# Side-chain requirements of a nanobody designed against a Hymenobacter transcriptional regulator

The starting design was a 121-residue nanobody (VHH), modelled against a largely helical surface of a helix-turn-helix transcriptional regulator from Hymenobacter.

Target sequence: MSEPTPPTLAAQFAQRLLERDAPPPPPSQELEAVLDRIQAWLLPPGGTRDTRTHRRQARMLVALMQHPERSTEQLTAASGLEWRAGSRMSLVLFERGLTHRERRGRYFYHRLTRAAEDALLLVVAG

Starting nanobody: EVQLVESGGGVVQPGGSLRLSCAASGFTLSDYYMYWYRQAAGIERELIARISKDGSPIYVDSVKGRFTISRDNSENTMYLQMNSLRAEDTGLYYCAKFDFNGALEKLEIIWGQGTLVTVSS

Predicted starting complex, target first:
Amino acid sequence: MSEPTPPTLAAQFAQRLLERDAPPPPPSQELEAVLDRIQAWLLPPGGTRDTRTHRRQARMLVALMQHPERSTEQLTAASGLEWRAGSRMSLVLFERGLTHRERRGRYFYHRLTRAAEDALLLVVAG
Amino acid sequence: EVQLVESGGGVVQPGGSLRLSCAASGFTLSDYYMYWYRQAAGIERELIARISKDGSPIYVDSVKGRFTISRDNSENTMYLQMNSLRAEDTGLYYCAKFDFNGALEKLEIIWGQGTLVTVSS
């Protein structure tokens, strides 16, 4: 077993100076901040509030930003839904024009549409 | 009927400025995310800027600091102020409405006709 060594004053001071002199951070890319922006973008005109459903859709979309193609099982896992609900939600993304889907054997695979890629690029960046 | 009409394009020398307008009819512009695209000859349309429902702008790197997107809700018009123009900014400029339509909330894009910007000496 190893015990952590407390940082020396010199190490603490050096770390504080590195943080002070670091360039300004880019717009937040923390997952929750990205999900907040995507969720707000998913709200239709006249929509009155964010919903848990839009958050789950946003999680599936992030999974497709991290890899260009995902199976239905992978999207289900990303959303945190049970398999039946996740499968239904992945179809909702297709019906909303956000994804294409392709059957390969017994499974469906999903990709963002070009329109979704364009729109989400600037949603995520800011 | 939903329509977008771009205007304000023209011929300008490098380093010059232009202000493009996008007049919207058939919908309230501030209810939607609105975008500017451009297209140079022989190239696919390139997304350059977005304004959100609350008016927050975002830009691609190639235009940051030179272009400013804005909106006048009383005139239902979006603007693109283009400063420090360069030859590579030459192209046809379009505004676009990204919308989630109908009961399915399906993503659709409505385009304007475009306005031509030519930057030449």

Residues are numbered sequentially along each chain, without an antibody numbering scheme. All structures and binding changes came from computational prediction, and none was measured.

CDR3 supplied much of the interface. Its Phe100 lay against target Trp41, Leu42, Pro44, Arg96 and Leu98, while its Phe98 and Leu107 reached target Ala119 and Ala115, respectively. In CDR2, Arg50 and Ile58 met target Leu122, and CDR1 tyrosines touched target Trp41, Pro45 and Ala119. The framework added a hydrogen bond from Tyr37 to target Asp118 and a salt bridge from Glu44 to target Arg114. Each candidate was made from, and compared with, the best design so far, termed the template.

## 1. F100L

With F100L in CDR3, the binder was predicted to hold the target less strongly. The phenylalanine ring had occupied the mostly nonpolar patch around target Trp41, Leu42 and Leu98, whereas leucine could not be placed reliably. A smaller, branched side chain may have covered this patch less well, and the template was kept.

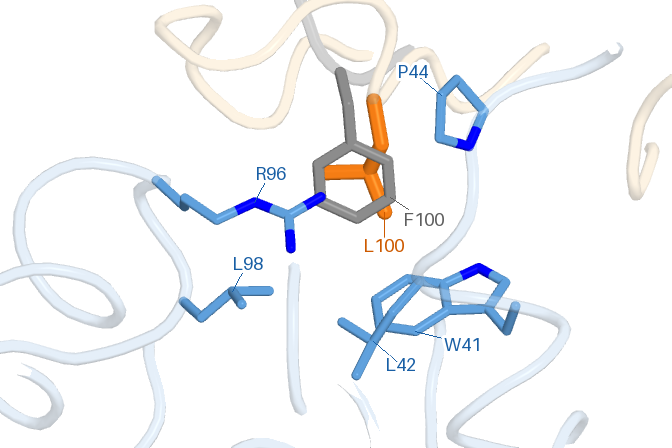
F100L, with the old side chain in gray, the new one in orange, and target Trp41, Leu42, Pro44, Arg96 and Leu98 in blue. Only one of the repeated predictions is pictured each time, with dashes for its possible hydrogen bonds; the text goes by what most predictions agree on, which may be fewer bonds.

## 2. F98L

F98L in CDR3 greatly improved predicted binding. Phenylalanine had touched target Ala119, and leucine reached both Ala115 and Ala119. Binder Lys106 and Leu107 gained contacts with target Gly97 and Ala116, respectively, although binder Tyr32, Tyr35 and Phe100 lost theirs with target Pro45, Ala119 and Pro44. Alanines allow a close approach to a helix, so the smaller leucine plausibly let CDR3 settle more snugly. This candidate became the template.

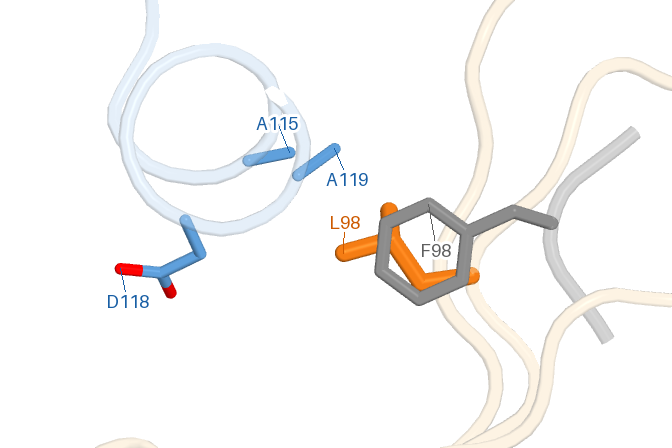
F98L beside target Ala115, Asp118 and Ala119.

## 3. L107Y

For L107Y in CDR3, the computed verdict was a large loss. Leucine had fitted against target Trp41, Ala115 and Ala116 while its backbone hydrogen-bonded to that of target Arg96. Tyrosine had no dependable placement, so crowding by its longer, polar-tipped side chain remained an inference. Leucine was retained.

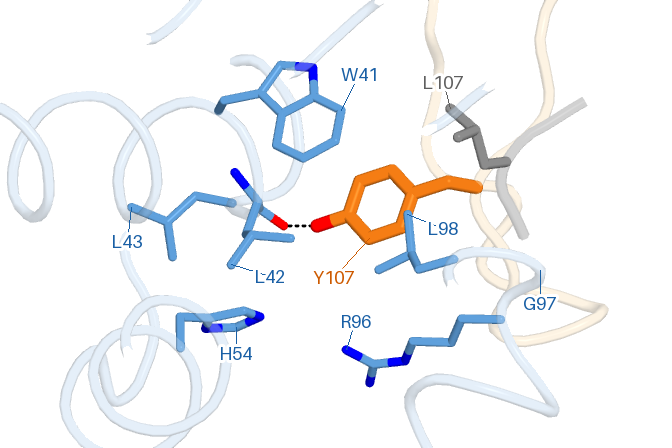
L107Y with target residues including Trp41, Leu42, Arg96 and Leu98.

## 4. L98W

When L98W was applied to CDR3, association with the target was predicted to weaken sharply. Leucine's fit against target Ala115 and Ala119 gave way to an uncertain arrangement. Both tryptophan and phenylalanine ranked far below leucine, suggesting too little room for an aromatic ring against this helix. The template was unchanged.

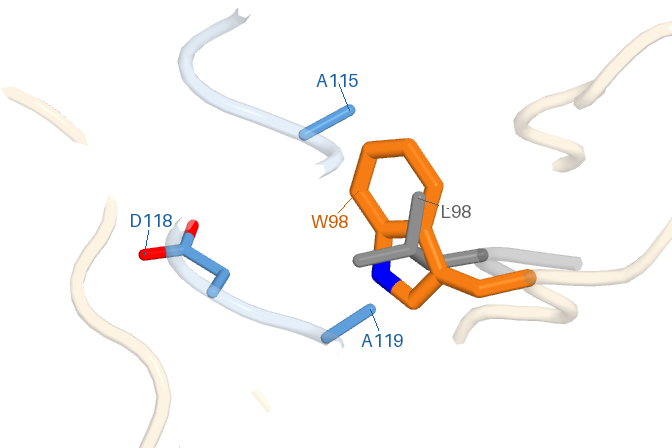
L98W beside target Ala115, Asp118 and Ala119.

## 5. F100N

The F100N substitution severely compromised predicted affinity and was discarded. In the template, the ring rested on target Trp41, Leu42, Arg96 and Leu98, but the position of asparagine was unresolved. A short amide is costly to remove from water and was probably a poor partner for this surface.

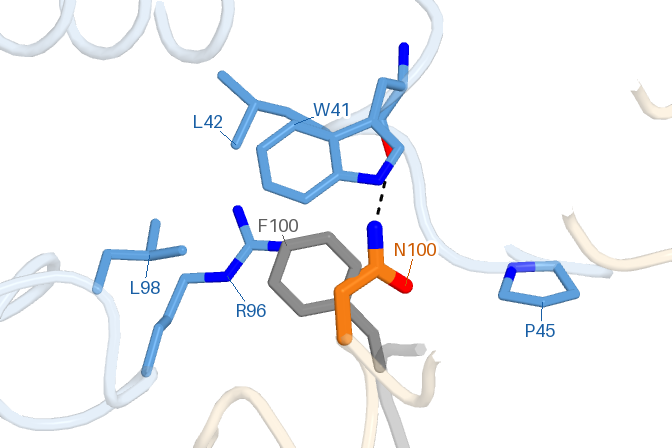
F100N with target Trp41, Leu42, Pro45, Arg96 and Leu98.

## 6. I58H

With I58H in CDR2, the nanobody was expected to bind far less strongly. Isoleucine had touched target Leu122 and Gly126, while histidine kept Leu122 and exchanged Gly126 for Ala125. That modest shift did not explain so large a loss, although a polar ring may have been awkward beside the target's leucine. The substitution was dropped.

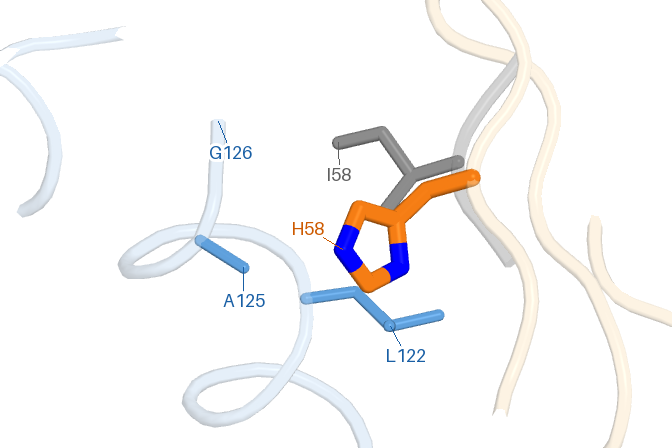
I58H near target Leu122, Ala125 and Gly126.

## 7. R50T

R50T in CDR2 impaired modelled binding and was not kept. Both side chains contacted target Leu122. Elsewhere, binder Ile109 gained contact with target Ala115, and a backbone hydrogen bond between framework Arg45 and target Arg114 disappeared. Either that lost bond or threonine's shorter reach across Leu122 could have contributed.

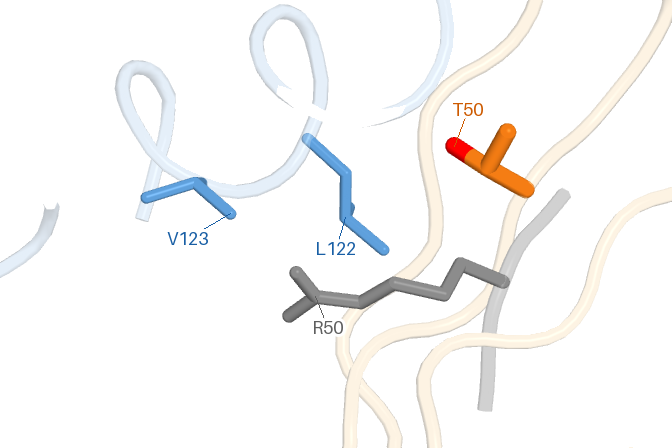
R50T near target Leu122 and Val123.

## 8. F100L

F100L, now assessed on the template carrying F98L, returned a large predicted loss. The ring's contacts with target Trp41, Leu42, Arg96 and Leu98 again had no reliable counterpart with leucine. The improvement at binder position 98 had apparently not made the ring dispensable, and Phe100 stayed.

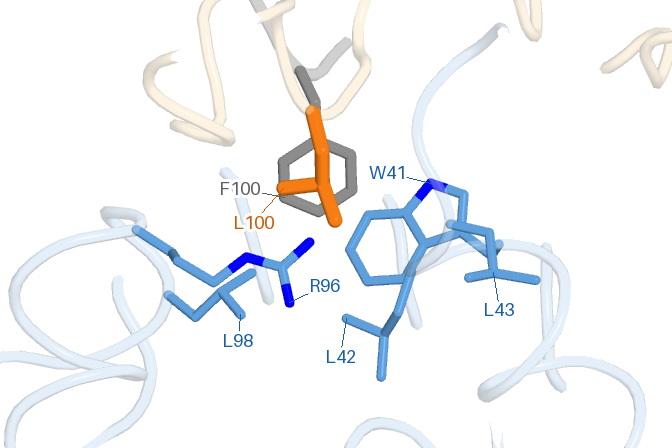
F100L with target Trp41, Leu42, Leu43, Arg96 and Leu98.

## 9. I58A

When I58A was introduced into CDR2, the interaction was predicted to strengthen. Alanine preserved the contact with target Leu122 and gave up the one with Gly126. Together with the histidine result, this suggested that a small side chain fitted best near the end of the target helix, even at the cost of a contact. The candidate became the template, carrying F98L+I58A.

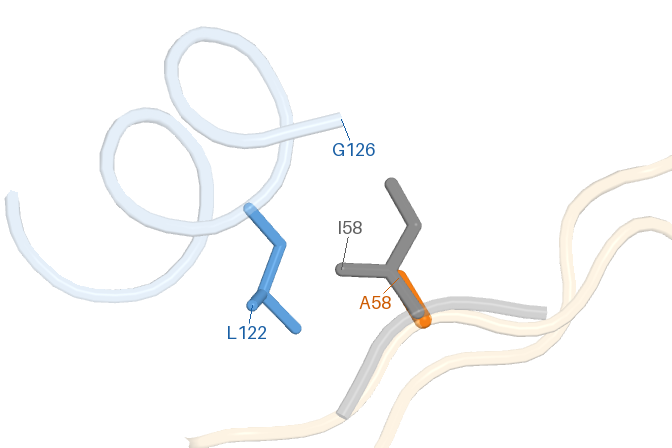
I58A near target Leu122 and Gly126.

## 10. Y59V

The Y59V substitution in CDR2 reduced predicted affinity and was set aside. Tyrosine and valine each only grazed target Leu122, while binder Tyr33 and Ile109 gained contacts with target Val123 and Ala115, respectively. The contacts therefore did not account for the loss. Tyrosine may instead have supported the nanobody's own structure.

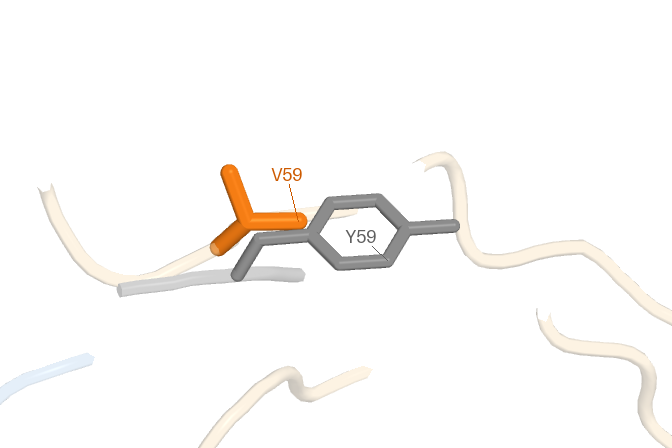
Y59V, with no target residue close enough to be drawn.

## 11. F100V

Given F100V, the binder was predicted to attach much more weakly. Valine could not be positioned with confidence, and its short, branched side chain seemed unlikely to span target Trp41, Leu42, Arg96 and Leu98 as the ring had. As with leucine, hydrophobicity alone appeared insufficient, and the template stood.

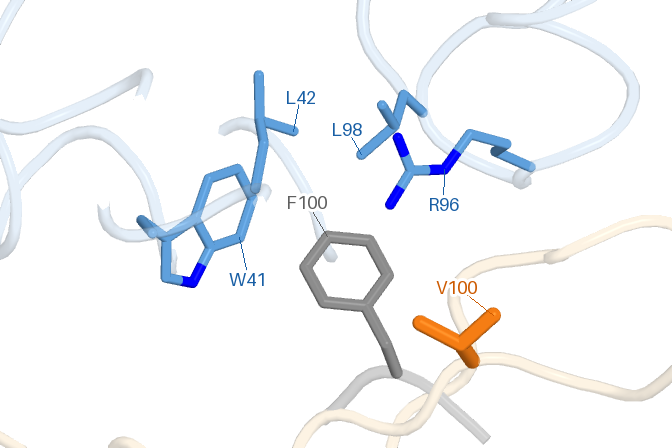
F100V with target Trp41, Leu42, Arg96 and Leu98.

## 12. L107F

L107F greatly impaired computed binding and was rejected. Leucine had nestled against target Trp41, Ala115 and Ala116, whereas phenylalanine's placement was uncertain. Since phenylalanine lacks tyrosine's hydroxyl and also fared badly, ring size or shape was a likelier difficulty than polarity.

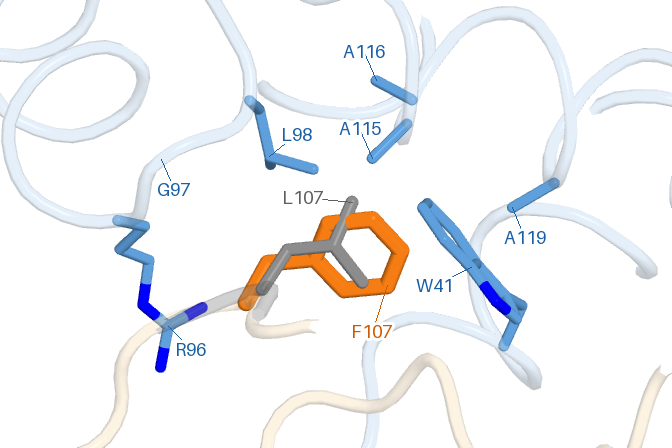
L107F with target residues including Trp41, Arg96, Ala115 and Ala116.

## 13. E105W

For E105W in CDR3, the predicted effect was roughly neutral. Tryptophan kept glutamate's contact with target Pro44 and the backbone hydrogen bond to target Arg96, lost the salt bridge to that arginine, and added contact with target Pro45. The new packing may have offset the lost charge pair, or the pair may have mattered little. The template retained glutamate.

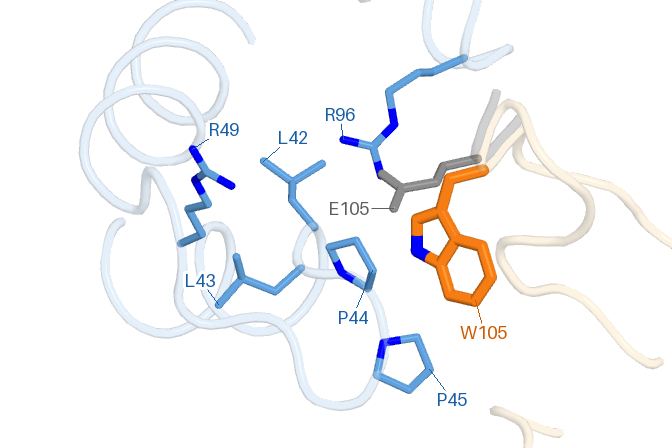
E105W with target residues including Pro44, Pro45 and Arg96.

## 14. K53R

When K53R was made in CDR2, binding was predicted to tighten. Lysine had only brushed target Pro45. Arginine lay against it and hydrogen-bonded to the backbone of target Ala40, Trp41 and Leu43, although binder Glu105 lost its salt bridge with target Arg96. With charge unchanged, the gain probably came from the guanidinium group, whose spread of donors suits the carbonyls exposed where a helix ends. This substitution was carried forward.

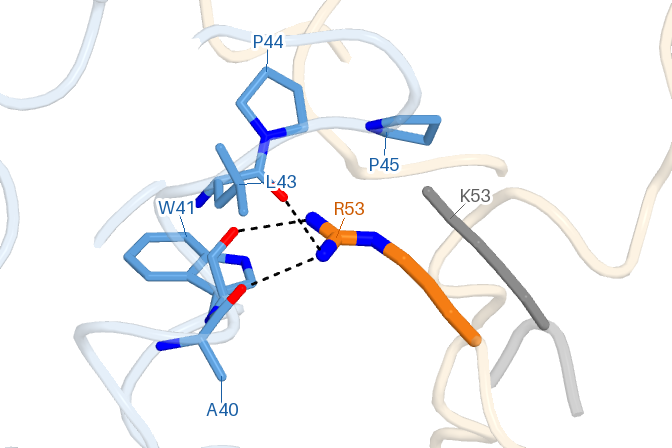
K53R with target Ala40, Trp41, Leu43, Pro44 and Pro45.

## 15. F100M

The F100M substitution sharply lowered predicted affinity and was not adopted. Methionine reached the same target residues as phenylalanine: Trp41, Leu42, Arg96 and Leu98. Binder Tyr35 gained a hydrogen bond to the backbone of target Ala119, while binder Lys106 lost contact with target Gly97. A flexible chain could thus touch the same neighbours, apparently without replacing the flat, rigid face of the ring.

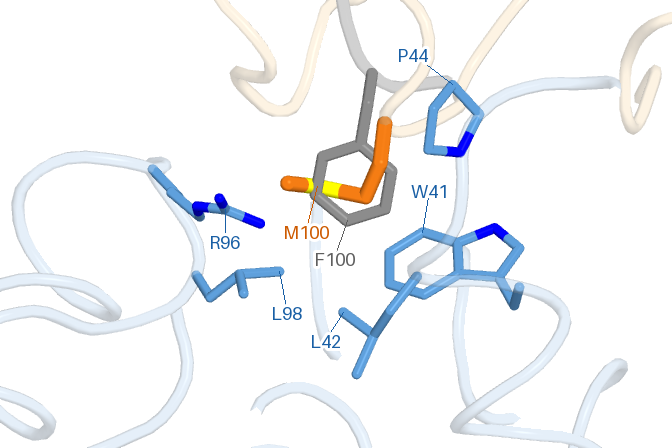
F100M with target Trp41, Leu42, Pro44, Arg96 and Leu98.

## The resulting design and the target's preferences

The best design combined K53R+I58A+F98L. It ranked far above the start, and its interface was predicted with confidence.

Final nanobody: EVQLVESGGGVVQPGGSLRLSCAASGFTLSDYYMYWYRQAAGIERELIARISRDGSPAYVDSVKGRFTISRDNSENTMYLQMNSLRAEDTGLYYCAKLDFNGALEKLEIIWGQGTLVTVSS

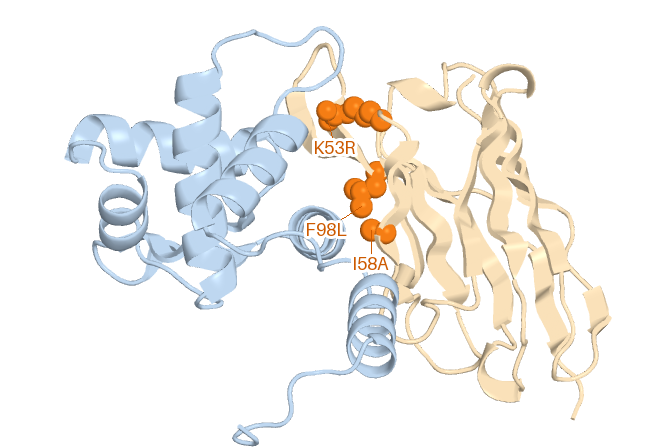
The final complex, with the target in pale blue, the binder in pale orange and the K53R+I58A+F98L side chains as orange spheres.

The predictions favored an interface centred on CDR3, with phenylalanine at binder position 100 covering target Trp41, Leu42, Arg96 and Leu98. Leucine was preferred at binder positions 98 and 107, facing the alanine-rich target helix, with the backbone of 107 bonded to that of target Arg96. In CDR2, they favored arginine at 53 for the target backbone around Trp41, and arginine at 50 and a small alanine at 58 against target Leu122. Binder position 105 accepted either glutamate or tryptophan.

The binder changes to avoid, on these predictions, were aromatic rings at 98 or 107, histidine at 58, threonine at 50, valine in place of Tyr59, and non-aromatic replacements at 100, where other rings went untested. Overall, the modelled target rewarded a broad ring on its Trp41 patch and compact side chains against its alanines and near its Gly126.